# Mutating a minibinder against a bacterial winged helix-turn-helix protein

The target is a bacterial winged helix-turn-helix domain-containing protein, or possibly one domain of it. Its binding site is mostly helical, with contributions from the strands and the amino terminus.

Target sequence: MLRDKIGEVAGKIWQVLGKKGEISLAQLPKVIDEKSDLAYQGLGWLAHEGKVFYTTKDKKHFVALTTPEQDIYKTIN

Starting minibinder, 71 residues: MEEIIKEVKEELKKIGVDVSKIEIDVDLAKQFRFSSVELSLFILGSVFAYVPKDKQKEVVQAVKDVIRRNQ

Structure prediction before any mutation:
């Protein structure tokens, strides 16, 4: 039950990152309309799969799909 | 930050989780200023991607226990 929800949240994150490019970690829960604790768990799932990378700009933290995953998103969508 | 990662790994080892499958960039996590809770939840999500279904409740409890100890 919980794992299925976290997998679903990971999928939401993947879709919005593919669509928007990079998203700040602070805004991520709002963008996917999920509680922050679920968002961080979903992000951990994607990180384990090697699908995301992180950047820092002016002391703000962003997450984005890796280049191969972004290419997959563009192919499907 | 390194201390909470070590504690989470140790509790996960006790319940038979293969922690070698988890890599966390400690330097990156420091730049993110993750709280102990945020980092623990991130690790929980990473572990969920591969643990067997019959260990999922134990994994949740182990991570929650670490969070509780470090608050």
């Amino acid at each position: 039950m919980l794992r299925d929800k976290i997998g679903e949240v990971a999928g939401k994150i993947w879709q919005v990152l593919g669509k928007k490019g990079e998203i700040s970690l602070a805004q991520l829960p709002k963008v996917i309309d999920e509680k922050s604790d679920l968002a961080y768990q979903g992000l951990g799932w994607l990180a384990h799969e090697g699908k995301v990378f992180y950047t820092t700009k002016d002391k703000k933290h962003f997450v984005a799909l890796t280049t191969p995953e972004q290419d997959i998103y563009k192919t499907i969508n | 930050m390194e201390e909470i990662i070590k504690e989470v790994k140790e509790e996960l080892k006790k319940i038979g989780v293969d922690v070698s499958k988890i890599e966390i960039d400690v330097d990156l996590a420091k730049q993110f200023r993750f709280s102990s809770v945020e980092l623990s939840l991130f690790i929980l999500g990473s572990v969920f991607a591969y643990v067997p279904k019959d260990k999922q409740k134990e994994v949740v409890q182990a991570v929650k226990d670490v969070i509780r100890r470090n608050q």

All structures and outcomes here come from comparing computer predictions, and none is measured. Each design makes one binder mutation in the parent sequence, meaning the best so far, and only improvements carry forward.

## Ala49→Gly

Ala49, in the binder's third helix, rests against target Trp45 and His48. Would one anticipate Ala49→Gly binding less well than the parent sequence?

Yes, much weaker binding is predicted. No reliable complex emerges, but glycine probably sacrifices both packing and helix stability.

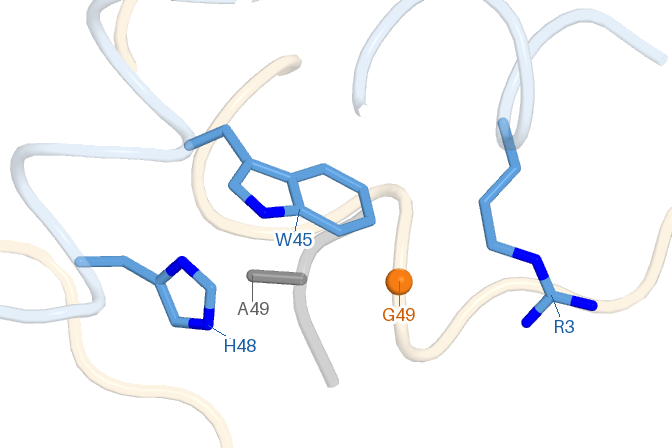
Ala49→Gly beside target Arg3, Trp45 and His48, with the old side chain gray, the new orange and target residues blue. In every panel, a dashed line is a polar contact in that particular model; the discussion ignores those that don't recur across predictions.

## Phe32→Ile

Phe32, in the binder's second helix, touches target Leu25, Tyr54 and His61. Should Phe32→Ile go into affinity maturation?

No; it is predicted to undermine binding severely. The binder's placement becomes uncertain. Isoleucine is also hydrophobic, but branching next to the backbone may give it the wrong shape.

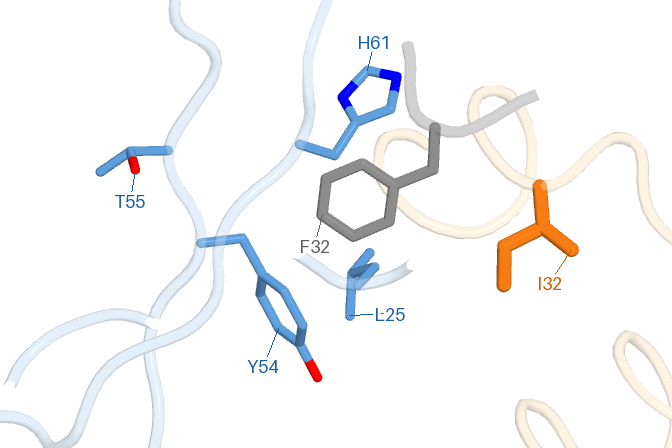
Phe32→Ile laid onto the parent's pose, near target Leu25, Tyr54 and His61.

## Ala49→Lys

Binder Ala49 offers target Trp45 and His48 just a methyl group. Is Ala49→Lys a good or bad idea for binding?

A bad idea; predicted binding drops. There is no dependable pose to inspect, though a long, charged side chain may fit poorly against these rings.

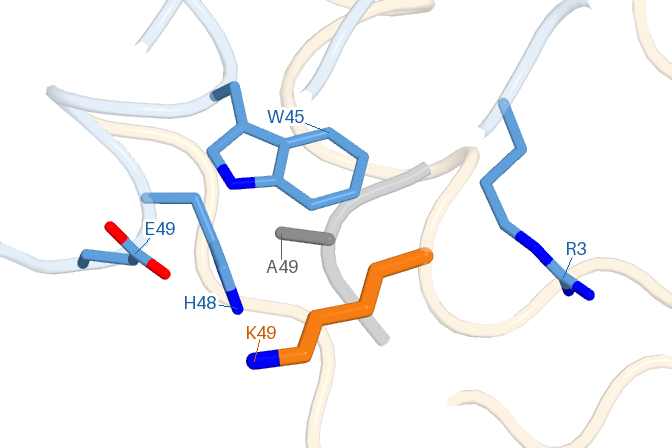
Ala49→Lys near target Arg3, Trp45, His48 and Glu49.

## Glu23→Asn

Glu23, in a binder loop, has no lasting contact with the target. Does Glu23→Asn make the association less stable?

No, the modelled association becomes more stable, and the mutation joins the parent sequence. Asn23 lies against target His48 and hydrogen-bonds to its backbone, perhaps because an amide can donate a hydrogen bond where glutamate cannot. Elsewhere, binder Glu38 gains a hydrogen bond to target Tyr40, while the binder's backbone loses bonds to target His61 and Arg3.

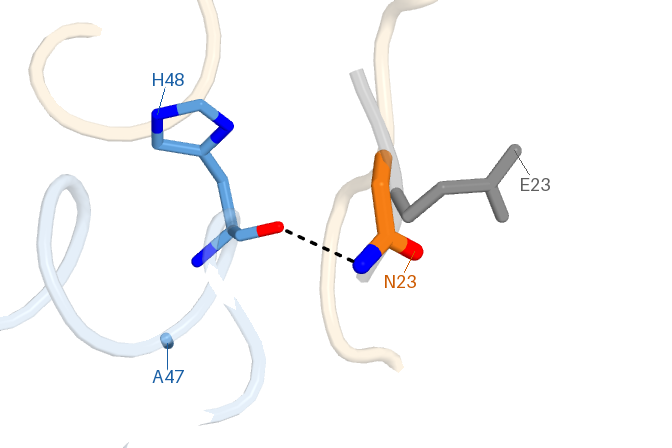
Glu23→Asn near target Ala47 and His48, with the old binder laid onto the new pose.

## Lys53→Phe

Binder loop residue Lys53 leans on target Met1. Is Lys53→Phe expected to keep, gain or lose binding?

It is expected to lose a great deal. Phe53 still touches target Met1, and binder Asn23 stops packing against target His48. These contacts do not explain so large a drop.

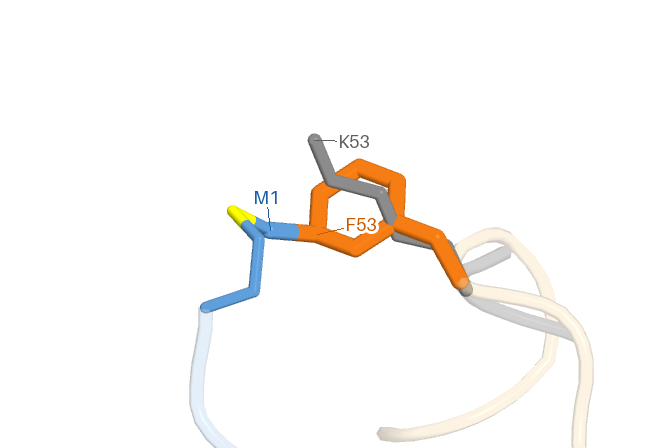
Lys53→Phe beside target Met1.

## Phe32→Arg

Binder Phe32 now nestles among target Leu25, Tyr54, His61, Phe62 and Val63. Would one anticipate weaker binding from Phe32→Arg?

Yes, far weaker binding is predicted, with no trustworthy arrangement of the two chains. This largely hydrophobic patch probably accommodates a charge poorly.

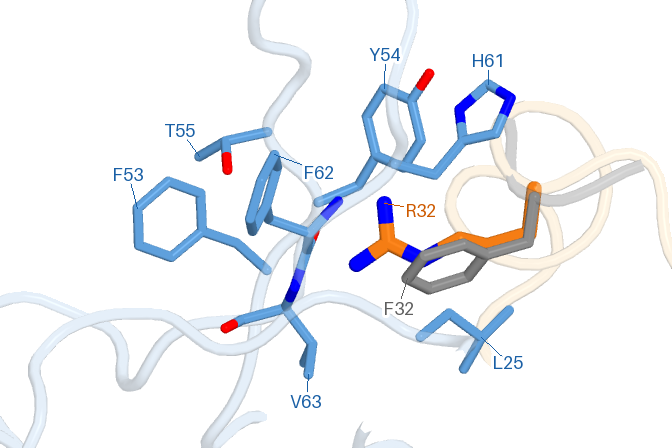
Phe32→Arg laid onto the parent's pose, among target Leu25, Tyr54, His61, Phe62 and Val63.

## Leu41→Val

Leu41, in the binder's third helix, meets target Asp37, Tyr40 and Gln41. Does Leu41→Val belong in affinity maturation?

No; computed binding falls sharply. The binder cannot be placed with confidence. Valine may be too short, and its β-branching, a fork beside the backbone, suits helices poorly.

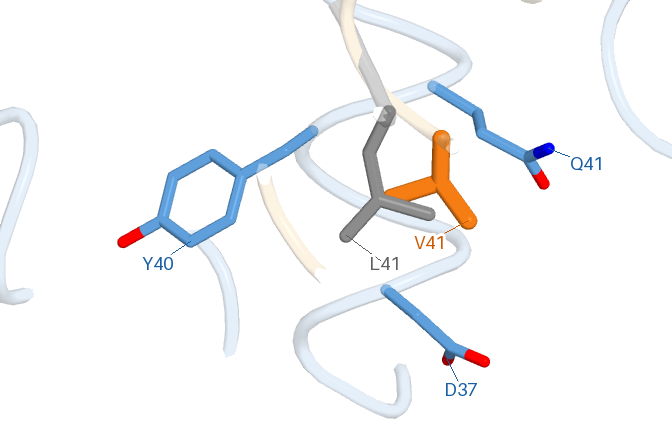
Leu41→Val near target Asp37, Tyr40 and Gln41.

## Leu41→Asn

Binder Leu41 presents only hydrocarbon to target Asp37, Tyr40 and Gln41. How about Leu41→Asn: good idea or bad?

Good idea; predicted affinity rises, and Asn41 enters the parent sequence. It keeps those neighbors and adds hydrogen bonds to target Asp37 and Gln41, plausibly satisfying polar groups that leucine merely covers. Binder Phe32 also moves from target His61 and Phe62 toward Leu43.

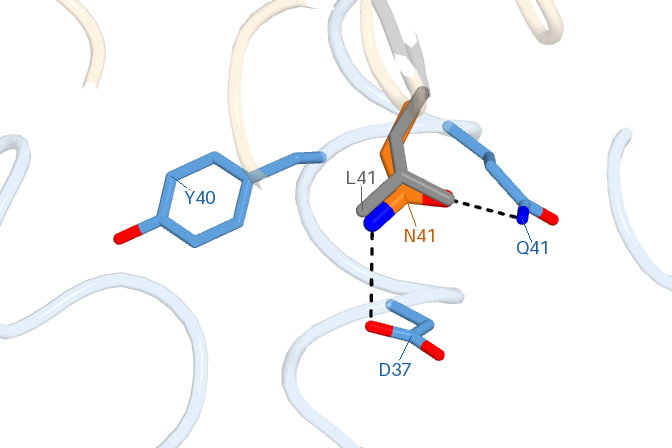
Leu41→Asn near target Asp37, Tyr40 and Gln41.

## Ser46→Gly

Ser46, in the binder's third helix, hydrogen-bonds to the backbone of target Gly44. Does Ser46→Gly destabilize the association?

Yes, the modelled association becomes much less stable. Gly46 only grazes the target, and hydrogen bonds from binder Asn23 and Gly45 to the backbones of target His48 and Trp45 disappear too. The serine hydroxyl may hold this whole network in register.

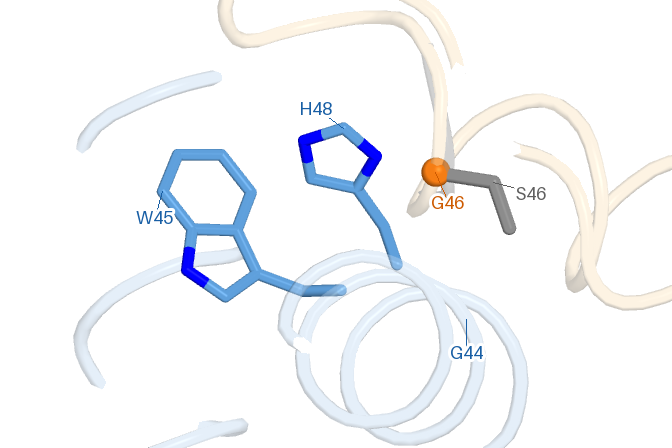
Ser46→Gly near target Gly44, Trp45 and His48.

## Phe32→Leu

In this parent sequence, binder Phe32 contacts target Leu25, Leu43, Tyr54 and Val63. Is Phe32→Leu likely to keep, gain or lose binding?

It is predicted to keep about the same binding, so Phe32 stays. Leu32 still reaches target Leu25 and Tyr54. Set beside isoleucine and arginine, this suggests that a suitably shaped hydrophobic group matters more than an aromatic ring.

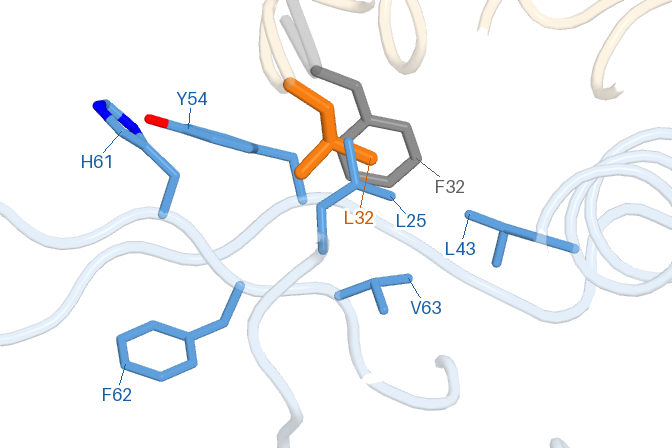
Phe32→Leu among target Leu25, Leu43, Tyr54 and Val63.

## Asn41→Gly

Binder Asn41 hydrogen-bonds to target Asp37 and Gln41 and touches Tyr40. Would one anticipate Asn41→Gly binding less well?

Yes, much weaker binding is expected. Gly41 scarcely reaches these residues, and binder Asn23 loses its bond to target His48. Missing side-chain interactions and a more flexible helix are likely causes.

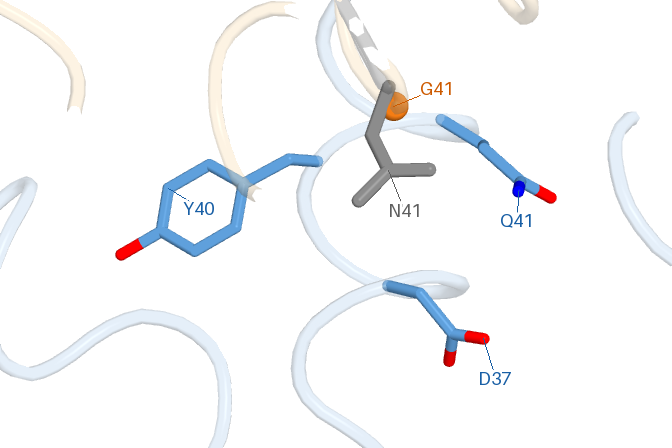
Asn41→Gly near target Asp37, Tyr40 and Gln41.

## Tyr50→Ser

Tyr50 ends the binder's third helix, against target His48. Should Tyr50→Ser go into affinity maturation?

No; it is predicted to weaken binding. Ser50 makes no consistent target contact, presumably being too short to replace the ring against the histidine.

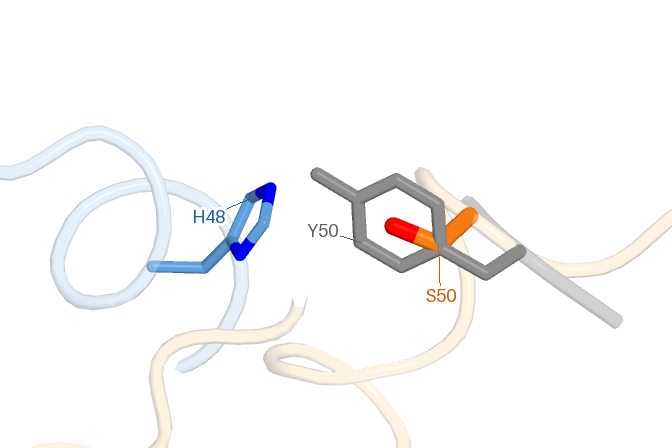
Tyr50→Ser beside target His48.

## Phe42→Arg

Phe42, in the binder's third helix, covers target Leu43, Gly44 and Ala47. Is Phe42→Arg a good or bad idea?

A bad idea; predicted binding plunges, and no convincing pose remains. Arginine would probably bury its charge against a nonpolar surface with nothing to compensate it.

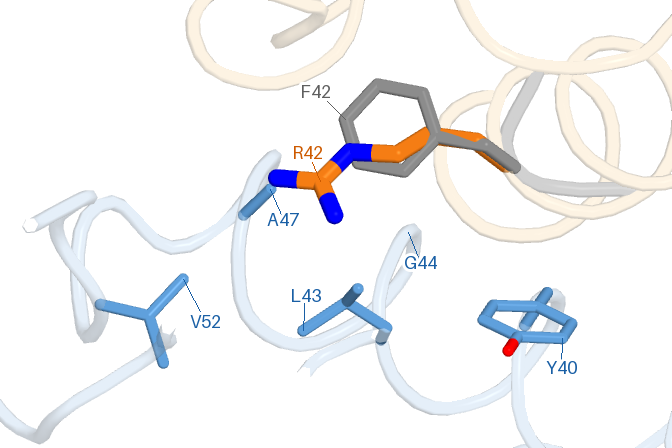
Phe42→Arg laid onto the parent's pose, near target Leu43, Gly44 and Ala47.

## Asn41→Met

The amide of binder Asn41 bonds with target Asp37 and Gln41. Does Asn41→Met make the association less stable?

Yes, it is computed to be less stable. Met41 preserves packing with target Asp37, Tyr40 and Gln41 but lacks the hydrogen bonds, suggesting that these give asparagine its advantage.

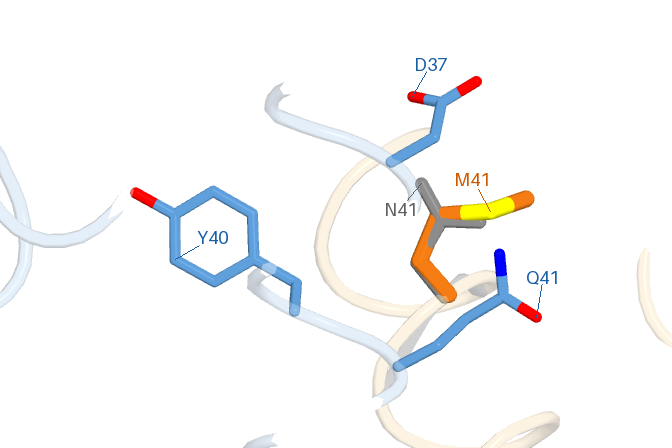
Asn41→Met near target Asp37, Tyr40 and Gln41.

## Asn41→Thr

Binder Asn41 sits among target Asp37, Tyr40 and Gln41. Should we expect Asn41→Thr to keep, gain or lose binding?

A large loss is predicted. Thr41 touches target Asp37 and Gln41 without hydrogen-bonding, and misses Tyr40. Polarity alone seems insufficient: like valine, threonine is short and β-branched.

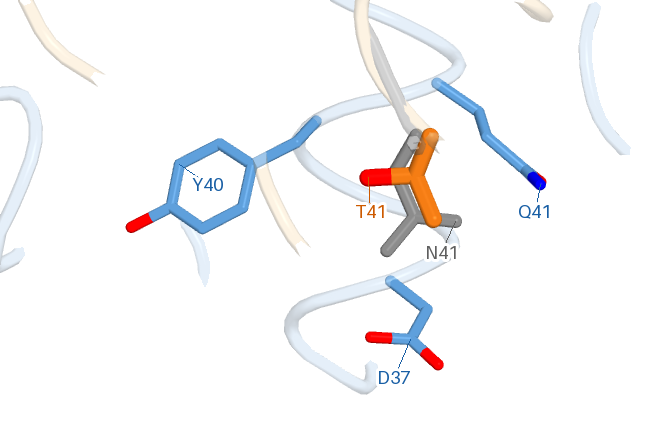
Asn41→Thr near target Asp37, Tyr40 and Gln41.

## Phe42→Thr

The ring of binder Phe42 spans target Leu43, Gly44 and Ala47. Would one anticipate poorer binding from Phe42→Thr?

Yes, far poorer binding is predicted. Thr42 touches target Tyr40 instead, and binder Phe32 loses target Tyr54 and Val63. Threonine is probably too small to cover the patch.

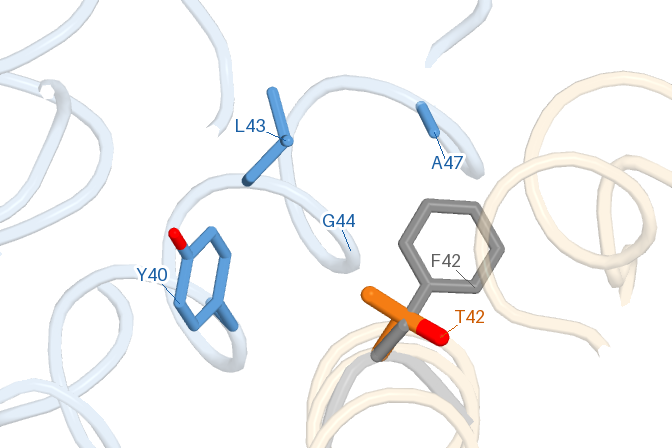
Phe42→Thr near target Tyr40, Leu43, Gly44 and Ala47.

## Phe42→Met

Binder Phe42 lies over target Gly44, flanked by Leu43 and Ala47. Is Phe42→Met worth including in affinity maturation?

No; modelled binding suffers greatly. Met42 reaches target Tyr40, Leu43 and Gly44 but misses Ala47, while binder Phe32 loses target Leu43 and Val63. A flexible hydrophobic chain apparently cannot replace a broad, flat ring here.

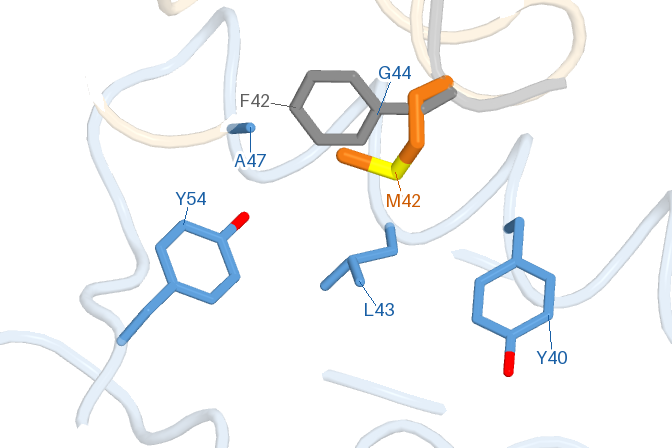
Phe42→Met near target Tyr40, Leu43, Gly44 and Ala47.

## Glu38→Asn

Glu38, early in the binder's third helix, rests on target Tyr40. Glu38→Asn: good idea or bad for binding?

Good idea; predicted affinity rises, and the mutation is kept. Asn38 still touches target Tyr40, so the local contact does not explain the gain. Removing a negative charge in the vicinity of target Asp37 may help, as may rearranged packing along the second helix: binder Asp27 gains target Tyr54, and binder Leu28 and Gln31 take over from Phe32 against target Leu25.

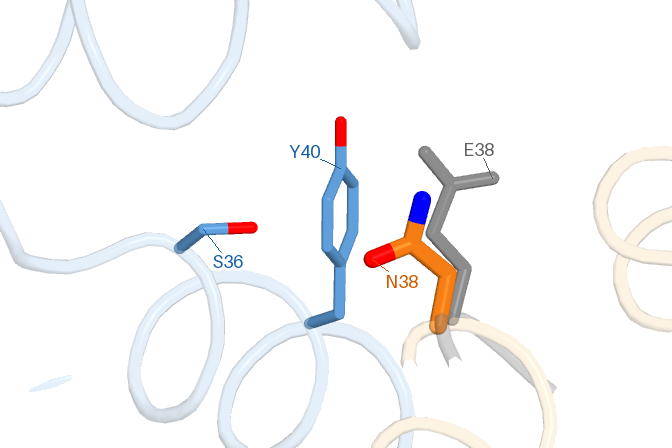
Glu38→Asn near target Ser36 and Tyr40.

## Glu23→Asn/Glu38→Asn/Leu41→Asn

The best design of the series carries Glu23→Asn/Glu38→Asn/Leu41→Asn. It is predicted to bind far better than the start, with a confidently modelled interface.

Final sequence: MEEIIKEVKEELKKIGVDVSKINIDVDLAKQFRFSSVNLSNFILGSVFAYVPKDKQKEVVQAVKDVIRRNQ

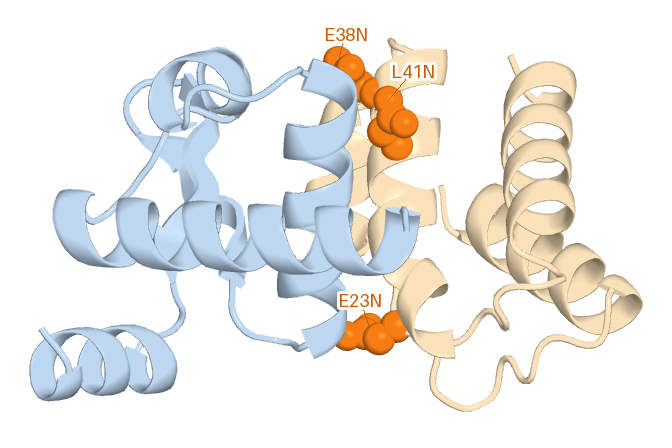
The whole final complex, with the target pale blue, the binder pale orange and the Glu23→Asn/Glu38→Asn/Leu41→Asn side chains as orange spheres.

## What does this target want from a binder?

The predictions favor an interface carried by the binder's third helix, set against the target helix that includes Asp37 through His48. They prefer phenylalanine at binder position 42 over target Gly44, serine at 46 to bond with that glycine's backbone, a compact alanine at 49 against target Trp45, and tyrosine at 50 against target His48.

Asparagine is favored at binder position 41 for target Asp37 and Gln41, at 23 for the backbone of target His48, and, for less clear reasons, at 38. On the second helix, position 32 suits phenylalanine or leucine.

The predictions argue against glycine at binder positions 41, 46 and 49, positive charge at 32, 42 and 49, and β-branched residues at 32, 41 and 42. They also disfavor methionine at 41 or 42, serine at 50 and phenylalanine in place of Lys53.